# Mutations in a minibinder against a bacterial DUF4160 domain-containing protein

Target sequence: MPVLKELSEKCGFKIIIPVNDHEPKHVHLFKGADDFAKIEIETLKIVRSYLKKGELKQAIEIIKSNQNYLIRKWEEITGGQNDKM

Starting 64-residue minibinder: DDDDEIRIFAEELPDGGLIVRVIFESGDTIYVRFPASINVESSEENIKILEEVLDAVDEYLEEQ

Predicted complex (target, then binder):
């Protein structure tokens, strides 16, 4: 699974965009092999979370601060379903 | 073995709303529910949702 290494180094979890993902554009947040959260990139909507309070706050801040980068990576990894149409 | 901190479990409802379950170290649980209208608009609204959940957590801890 494509790990967004640069952003993941700034926190205690891995930020991942799985290859077979689909709209809305989102990221998954992993701790080890476990999927702890799914957060939409453009809206910051918390679709699903099991993160600790501090981790969730950090995740939202990182996504908010890097939205353009994450949208581009999402499109590169998943084939850009929304933008190509 | 986790860090024994408050966990915030969020799940989208079928109507597009959000239910947030907060699980404390004690095992106590509180719920915060948001209507579907909040999930349509903006990142600013979703940040406010997170802030409201965190406020509810603080309020619960003060009352315990």
């Amino acid at each position: 699974m494509p790990v967004l290494k640069e952003l993941s180094e700034k926190c205690g979890f891995k930020i991942i965009i799985p290859v077979n993902d689909h709209e809305p554009k989102h990221v998954h947040l992993f701790k080890g092999a476990d999927d702890f959260a799914k957060i939409e990139i453009e809206t910051l909507k918390i679709v699903r979370s099991y993160l600790k309070k501090g981790e969730l706050k950090q995740a939202i801040e990182i996504i908010k601060s890097n939205q353009n980068y994450l949208i581009r990576k999402w499109e590169e990894i998943t084939g850009g379903q929304n933008d190509k149409m | 073995d986790d860090d024994d901190e408050i966990r915030i479990f969020a799940e989208e409802l079928p109507d597009g709303g959000l239910i947030v379950r907060v699980i404390f170290e004690s095992g106590d649980t509180i719920y915060v529910r948001f209507p579907a209208s909040i999930n349509v608009e903006s990142s600013e609204e979703n940040i406010k949702i997170l802030e409201e959940v965190l406020d509810a957590v603080d309020e619960y801890l003060e009352e315990q």

The site is a lysine-rich stretch of the target comprising a strand, its flanking loops and a helix. The starting binder pairs its first strand with the target backbone around Val47 to Lys53 and rests its helix against target Leu44, Leu56 and Ile60. All structures and binding effects here are model predictions, and experiments could show otherwise.

Each design is compared with its parent, the best design up to that point. Residues belong to the binder unless assigned to the target.

## 1. L18Q and L50P

Together, L18Q and L50P are expected to reduce affinity sharply. In the parent, Leu18 on the second strand grazes target Ile46, and Leu50 lies against target Leu56 and Ile60. The mutant cannot be placed reliably. Proline may disrupt the helix, but its effect is not separated from that of Gln18.

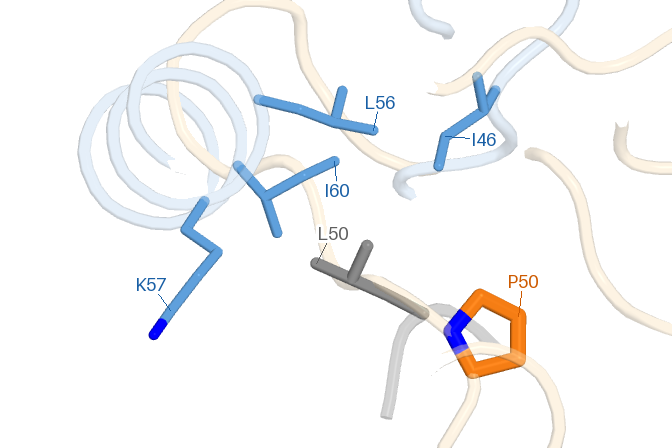
L50P overlaid on the parent's pose, with the old side chain gray, the new one orange, and target Ile46, Leu56, Lys57 and Ile60 blue. Throughout, dashed lines are the polar contacts of just the one model drawn; only those that persist from model to model count as bonds in the text.

## 2. I8K and L50Y

With I8K and L50Y, the design is predicted to bind far worse. Ile8 on the first strand and Leu50 on the helix both contact target Leu56 in the parent, whereas the mutant has no dependable binding mode. A charge or a bulky ring may fit this nonpolar patch poorly.

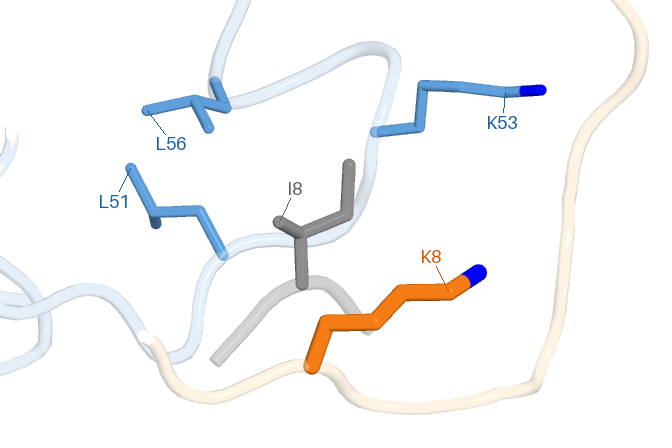
I8K beside target Leu51, Lys53 and Leu56.

## 3. N46F

N46F is expected to reduce affinity greatly. Asn46, on the helix, hydrogen-bonds to the backbone of target Thr43 and touches target Leu44 and Lys45. Phenylalanine cannot make that bond and needs more room, which may explain why no convincing complex emerges.

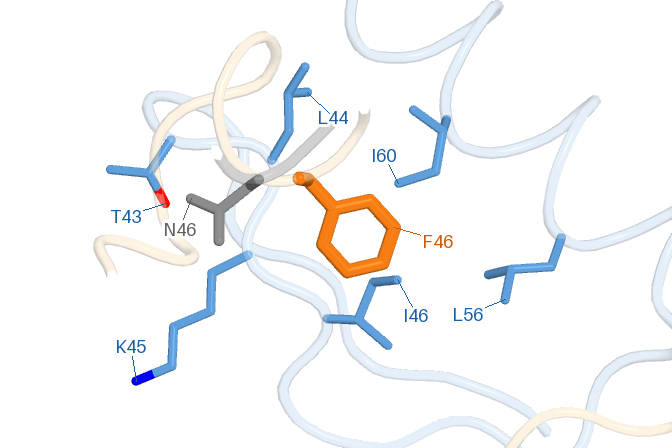
N46F superimposed on the parent's pose, with target Thr43, Leu44, Lys45, Ile46, Leu56 and Ile60.

## 4. E5L and N46S

The design carrying E5L and N46S is predicted to bind worse, and its placement is uncertain. Serine may be too short to reach the backbone of target Thr43, while leucine removes a negative charge beside target Lys52. Either could be responsible, and the starting design remains the parent.

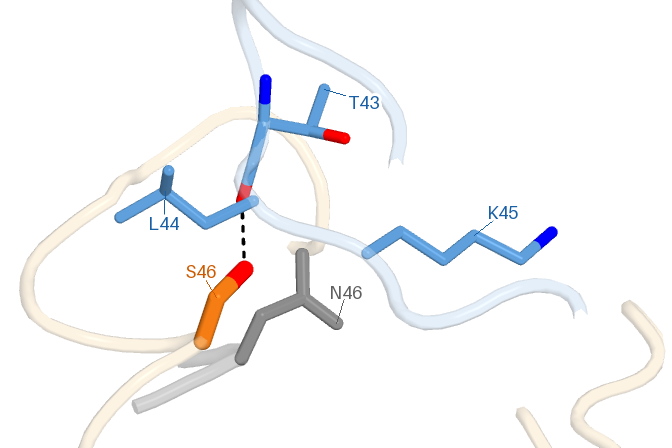
N46S near target Thr43, Leu44 and Lys45.

## 5. I8L and S43A

I8L with S43A is expected to enhance affinity, and both are carried forward. The backbone of Ile8 bonds to target Ser49 and Leu51, whereas Leu8 pairs with the backbone of target Ser49 alone. Ile6 loses its backbone bond to target Lys53, also suggesting a shift in strand pairing.

On the helix, Ala43 keeps serine's contacts with target Thr43 and Leu44, and Leu50 now meets target Ile46. Glu41 gains a salt bridge to target Lys45, although it also approaches the like-charged target Glu40. Neither mutation can be credited alone.

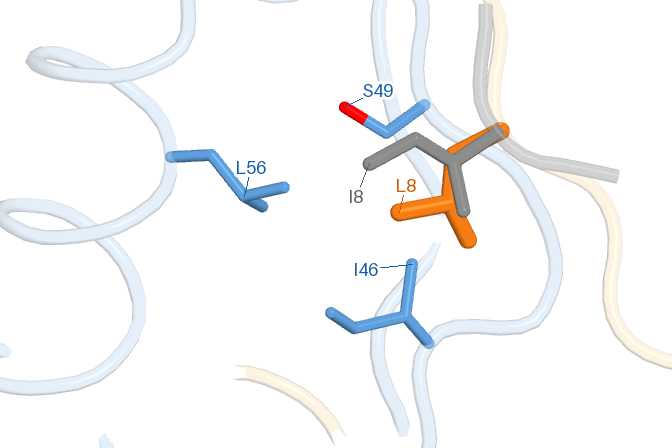
I8L with target Ile46, Ser49 and Leu56, the old binder overlaid on the new pose.

## 6. R7Q and L54F

Adding R7Q and L54F gives a design predicted to bind far better, which becomes the parent. Gln7 retains arginine's contact with target Tyr50 while removing a positive charge near a basic surface. On the helix, Phe54 keeps leucine's contacts with target Lys53 and Lys57 and also reaches target Leu56.

In the N-terminal loop, Asp2 now settles against target Gly54, bonds to its backbone and forms a salt bridge with target Lys57. Fuller packing and reduced repulsion may both contribute.

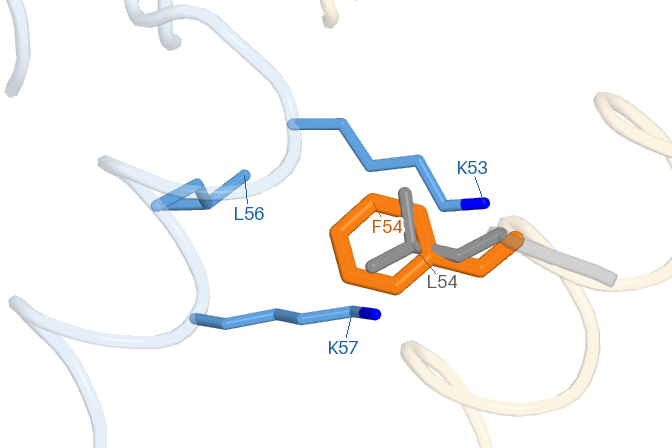
L54F among target Lys53, Leu56 and Lys57.

## 7. D2E and D58E

A large reduction in affinity is expected from D2E with D58E. Glu2 only brushes target Lys53 and Gly54, losing aspartate's backbone bond and salt bridge. On the helix, Glu58 preserves the salt bridge to target Lys53 and adds packing there, while Leu50 gains contact with target Ile60. These additions apparently fail to offset the loosened loop.

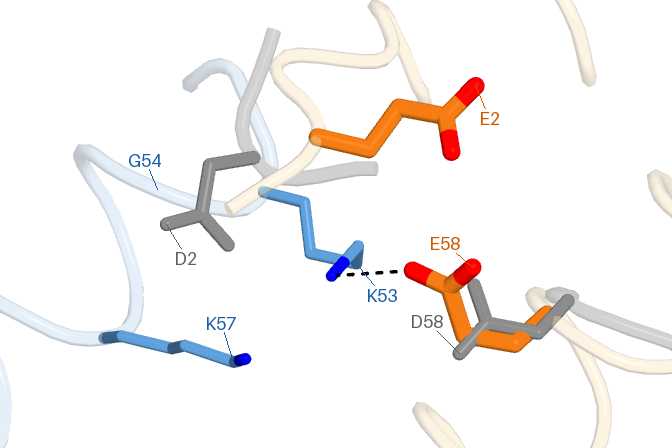
D2E and D58E with target Lys53, Gly54 and Lys57.

## 8. D1S and D4S

D1S and D4S leave predicted affinity about the same and are not kept. Position 1 remains in marginal contact with target Lys53, and Ser4 retains the backbone bond to that lysine, an interaction that needs no acidic side chain. Asp2 gains a salt bridge to the same residue without evident net benefit.

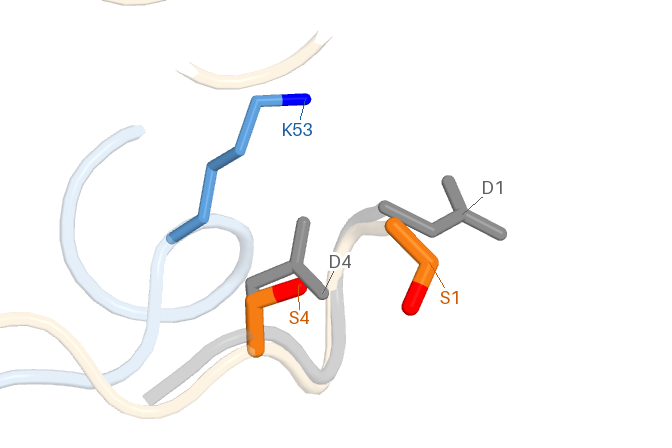
D4S and D1S beside target Lys53.

## 9. A10S

A10S is expected to enhance affinity and is carried forward. Ser10 preserves the first strand's backbone pairing with target Val47 and adds a hydrogen bond to the backbone of target Ile46. The small hydroxyl seems well suited to this spot, even though Val40's packing and Glu41's salt bridge with target Lys45 are lost.

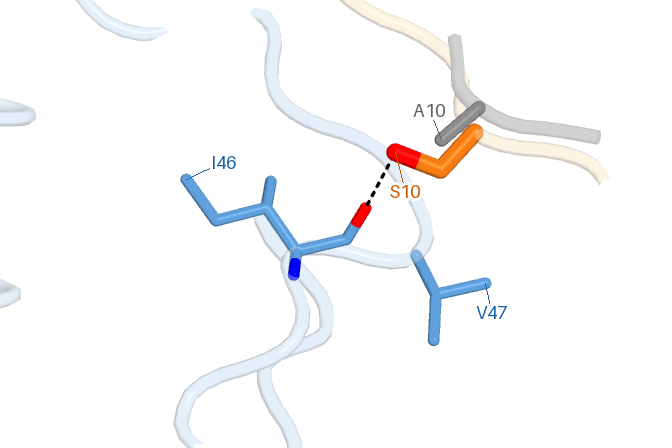
A10S alongside target Ile46 and Val47.

## 10. L8I and F54L

With the reversions L8I and F54L, the design is predicted to bind worse. Ile8 still pairs with target Ser49 but gives up leucine's packing against target Ile46. Leu54 no longer reaches target Leu56, and Asp2 releases target Gly54 and Lys57. Reduced packing at either mutated position could contribute.

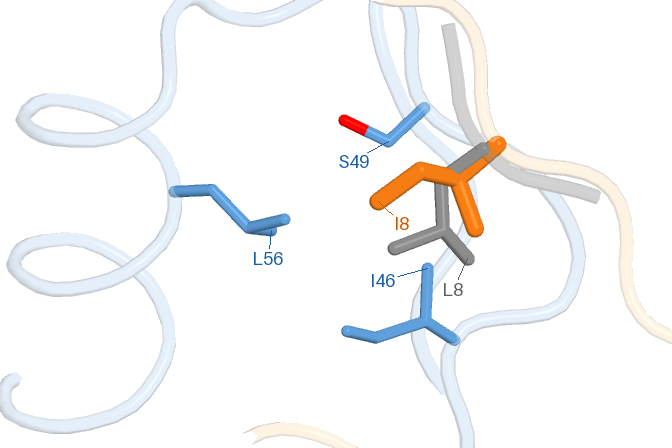
L8I near target Ile46, Ser49 and Leu56.

## 11. D2E and F54L

Combining D2E with F54L is expected to reduce affinity. Glu2 makes no persistent contact, and Leu54 touches target Lys53 and Lys57 but misses target Leu56. A new contact between Asp3 and target Lys52 does not appear to compensate.

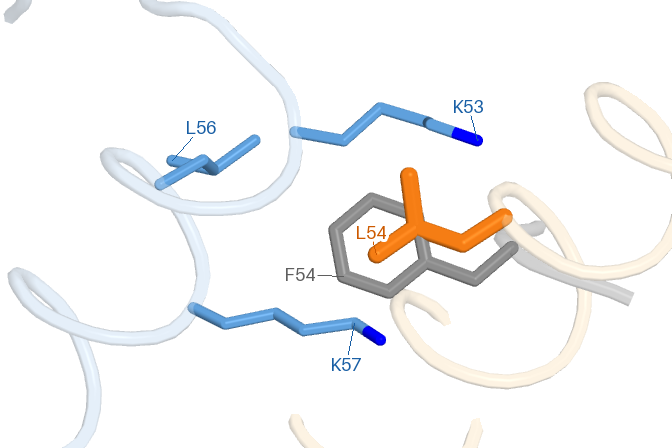
F54L with target Lys53, Leu56 and Lys57.

## 12. D2E

The single mutant D2E is predicted to bind worse. The interactions with target Gly54 and Lys57 disappear even with Phe54 present. Because charge is unchanged, aspartate's shorter side chain probably matters for seating the loop against the target helix.

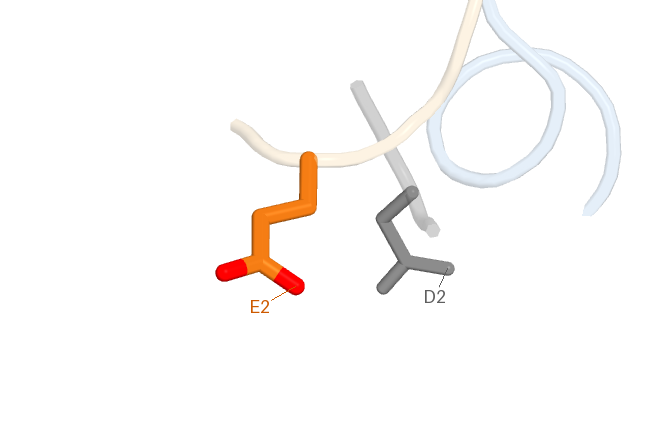
D2E, with the old binder superimposed on the new pose and no target residue near enough to draw.

## 13. D4L

D4L makes little difference to predicted affinity and is not retained. Leu4 keeps the backbone bond to target Lys53 and adds packing against it. As with serine here, the result suggests that this loop position works mainly through its backbone.

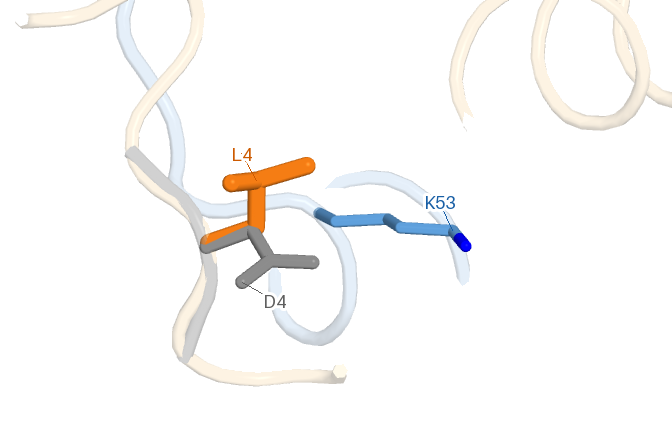
D4L next to target Lys53.

## 14. E5W

E5W is expected to reduce affinity. Glu5, in the N-terminal loop, lies against target Lys52, and tryptophan extends that contact to target Phe36 and Leu51. The added contacts do not explain the outcome, though losing an acid near a lysine might.

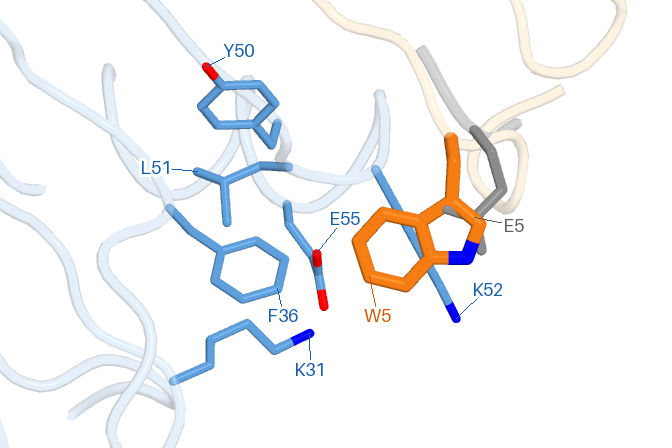
E5W with target Lys31, Phe36, Tyr50, Leu51, Lys52 and Glu55.

## 15. D1N and L50S

The design with D1N and L50S is predicted to bind about as well as the parent, which stays in place. Position 1 still grazes target Lys53, while Ser50 trades packing against target Ile46 for glancing contact with target Ile46 and Ile60. Asp2 loses its salt bridge to target Lys57, but Asp4 gains one to target Lys53. New packing of Asn46 against target Thr43 and Phe54 against target Ile60 may also compensate.

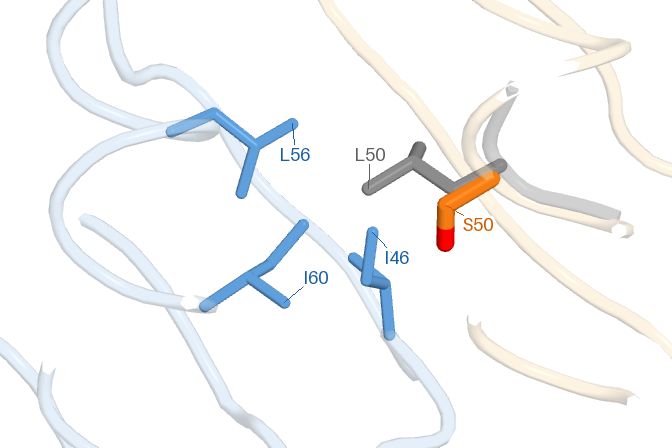
L50S near target Ile46, Leu56 and Ile60.

## 16. E12V and E41D

Predicted affinity is essentially unchanged by E12V and E41D, and neither is adopted. On the first strand, Val12 loses glutamate's salt bridge to target Lys45 and only skims that residue. Loop position 41 stays in light contact with target Thr43 and now also brushes target Lys45. The salt bridge appears dispensable in this setting.

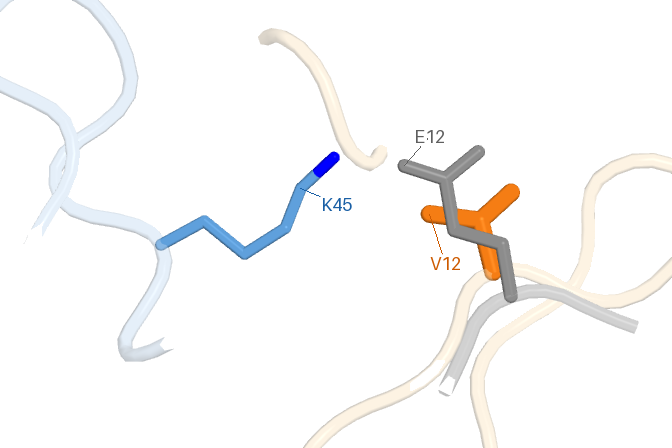
E12V beside target Lys45.

## Final design and target preferences

The best design overall is design 9, which carries R7Q, I8L, A10S, S43A and L54F. It has a confidently modelled interface and is predicted to bind far better than the starting minibinder.

Final sequence: DDDDEIQLFSEELPDGGLIVRVIFESGDTIYVRFPASINVESAEENIKILEEVFDAVDEYLEEQ

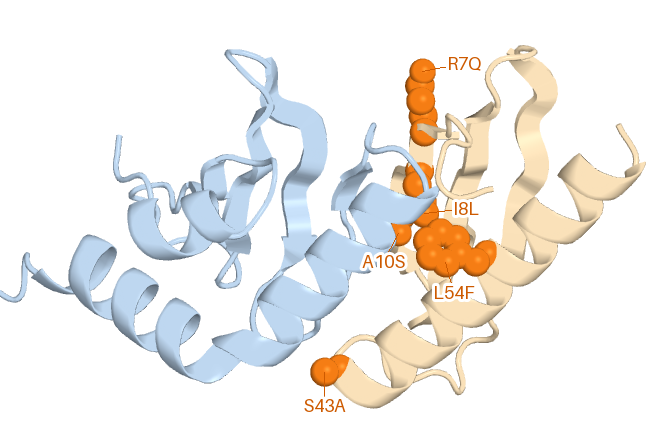
The final complex, with the target pale blue, the binder pale orange and side chains that differ from the start as orange spheres.

The predictions favor a binder strand paired with target Val47 and Ser49, with leucine at position 8 against target Ile46 and serine at 10 bonding to that residue's backbone. On the helix, they favor asparagine at 46 for the backbone of target Thr43 and phenylalanine at 54 to reach target Leu56. In the N-terminal loop, they favor a short acid at 2, by target Gly54 and Lys57, and glutamate at 5. Of the retained mutations, only A10S is tested alone, and Gln7 and Ala43 preserve existing contacts.

The modelled results argue against glutamate at 2, tryptophan at 5 and phenylalanine at 46. Lysine at 8 and proline or tyrosine at 50 are also suspect, although they appear only in double mutants. Positions 1, 4, 12 and 41 seem to tolerate the substitutions tried, and position 50 accepts a small serine when paired with D1N.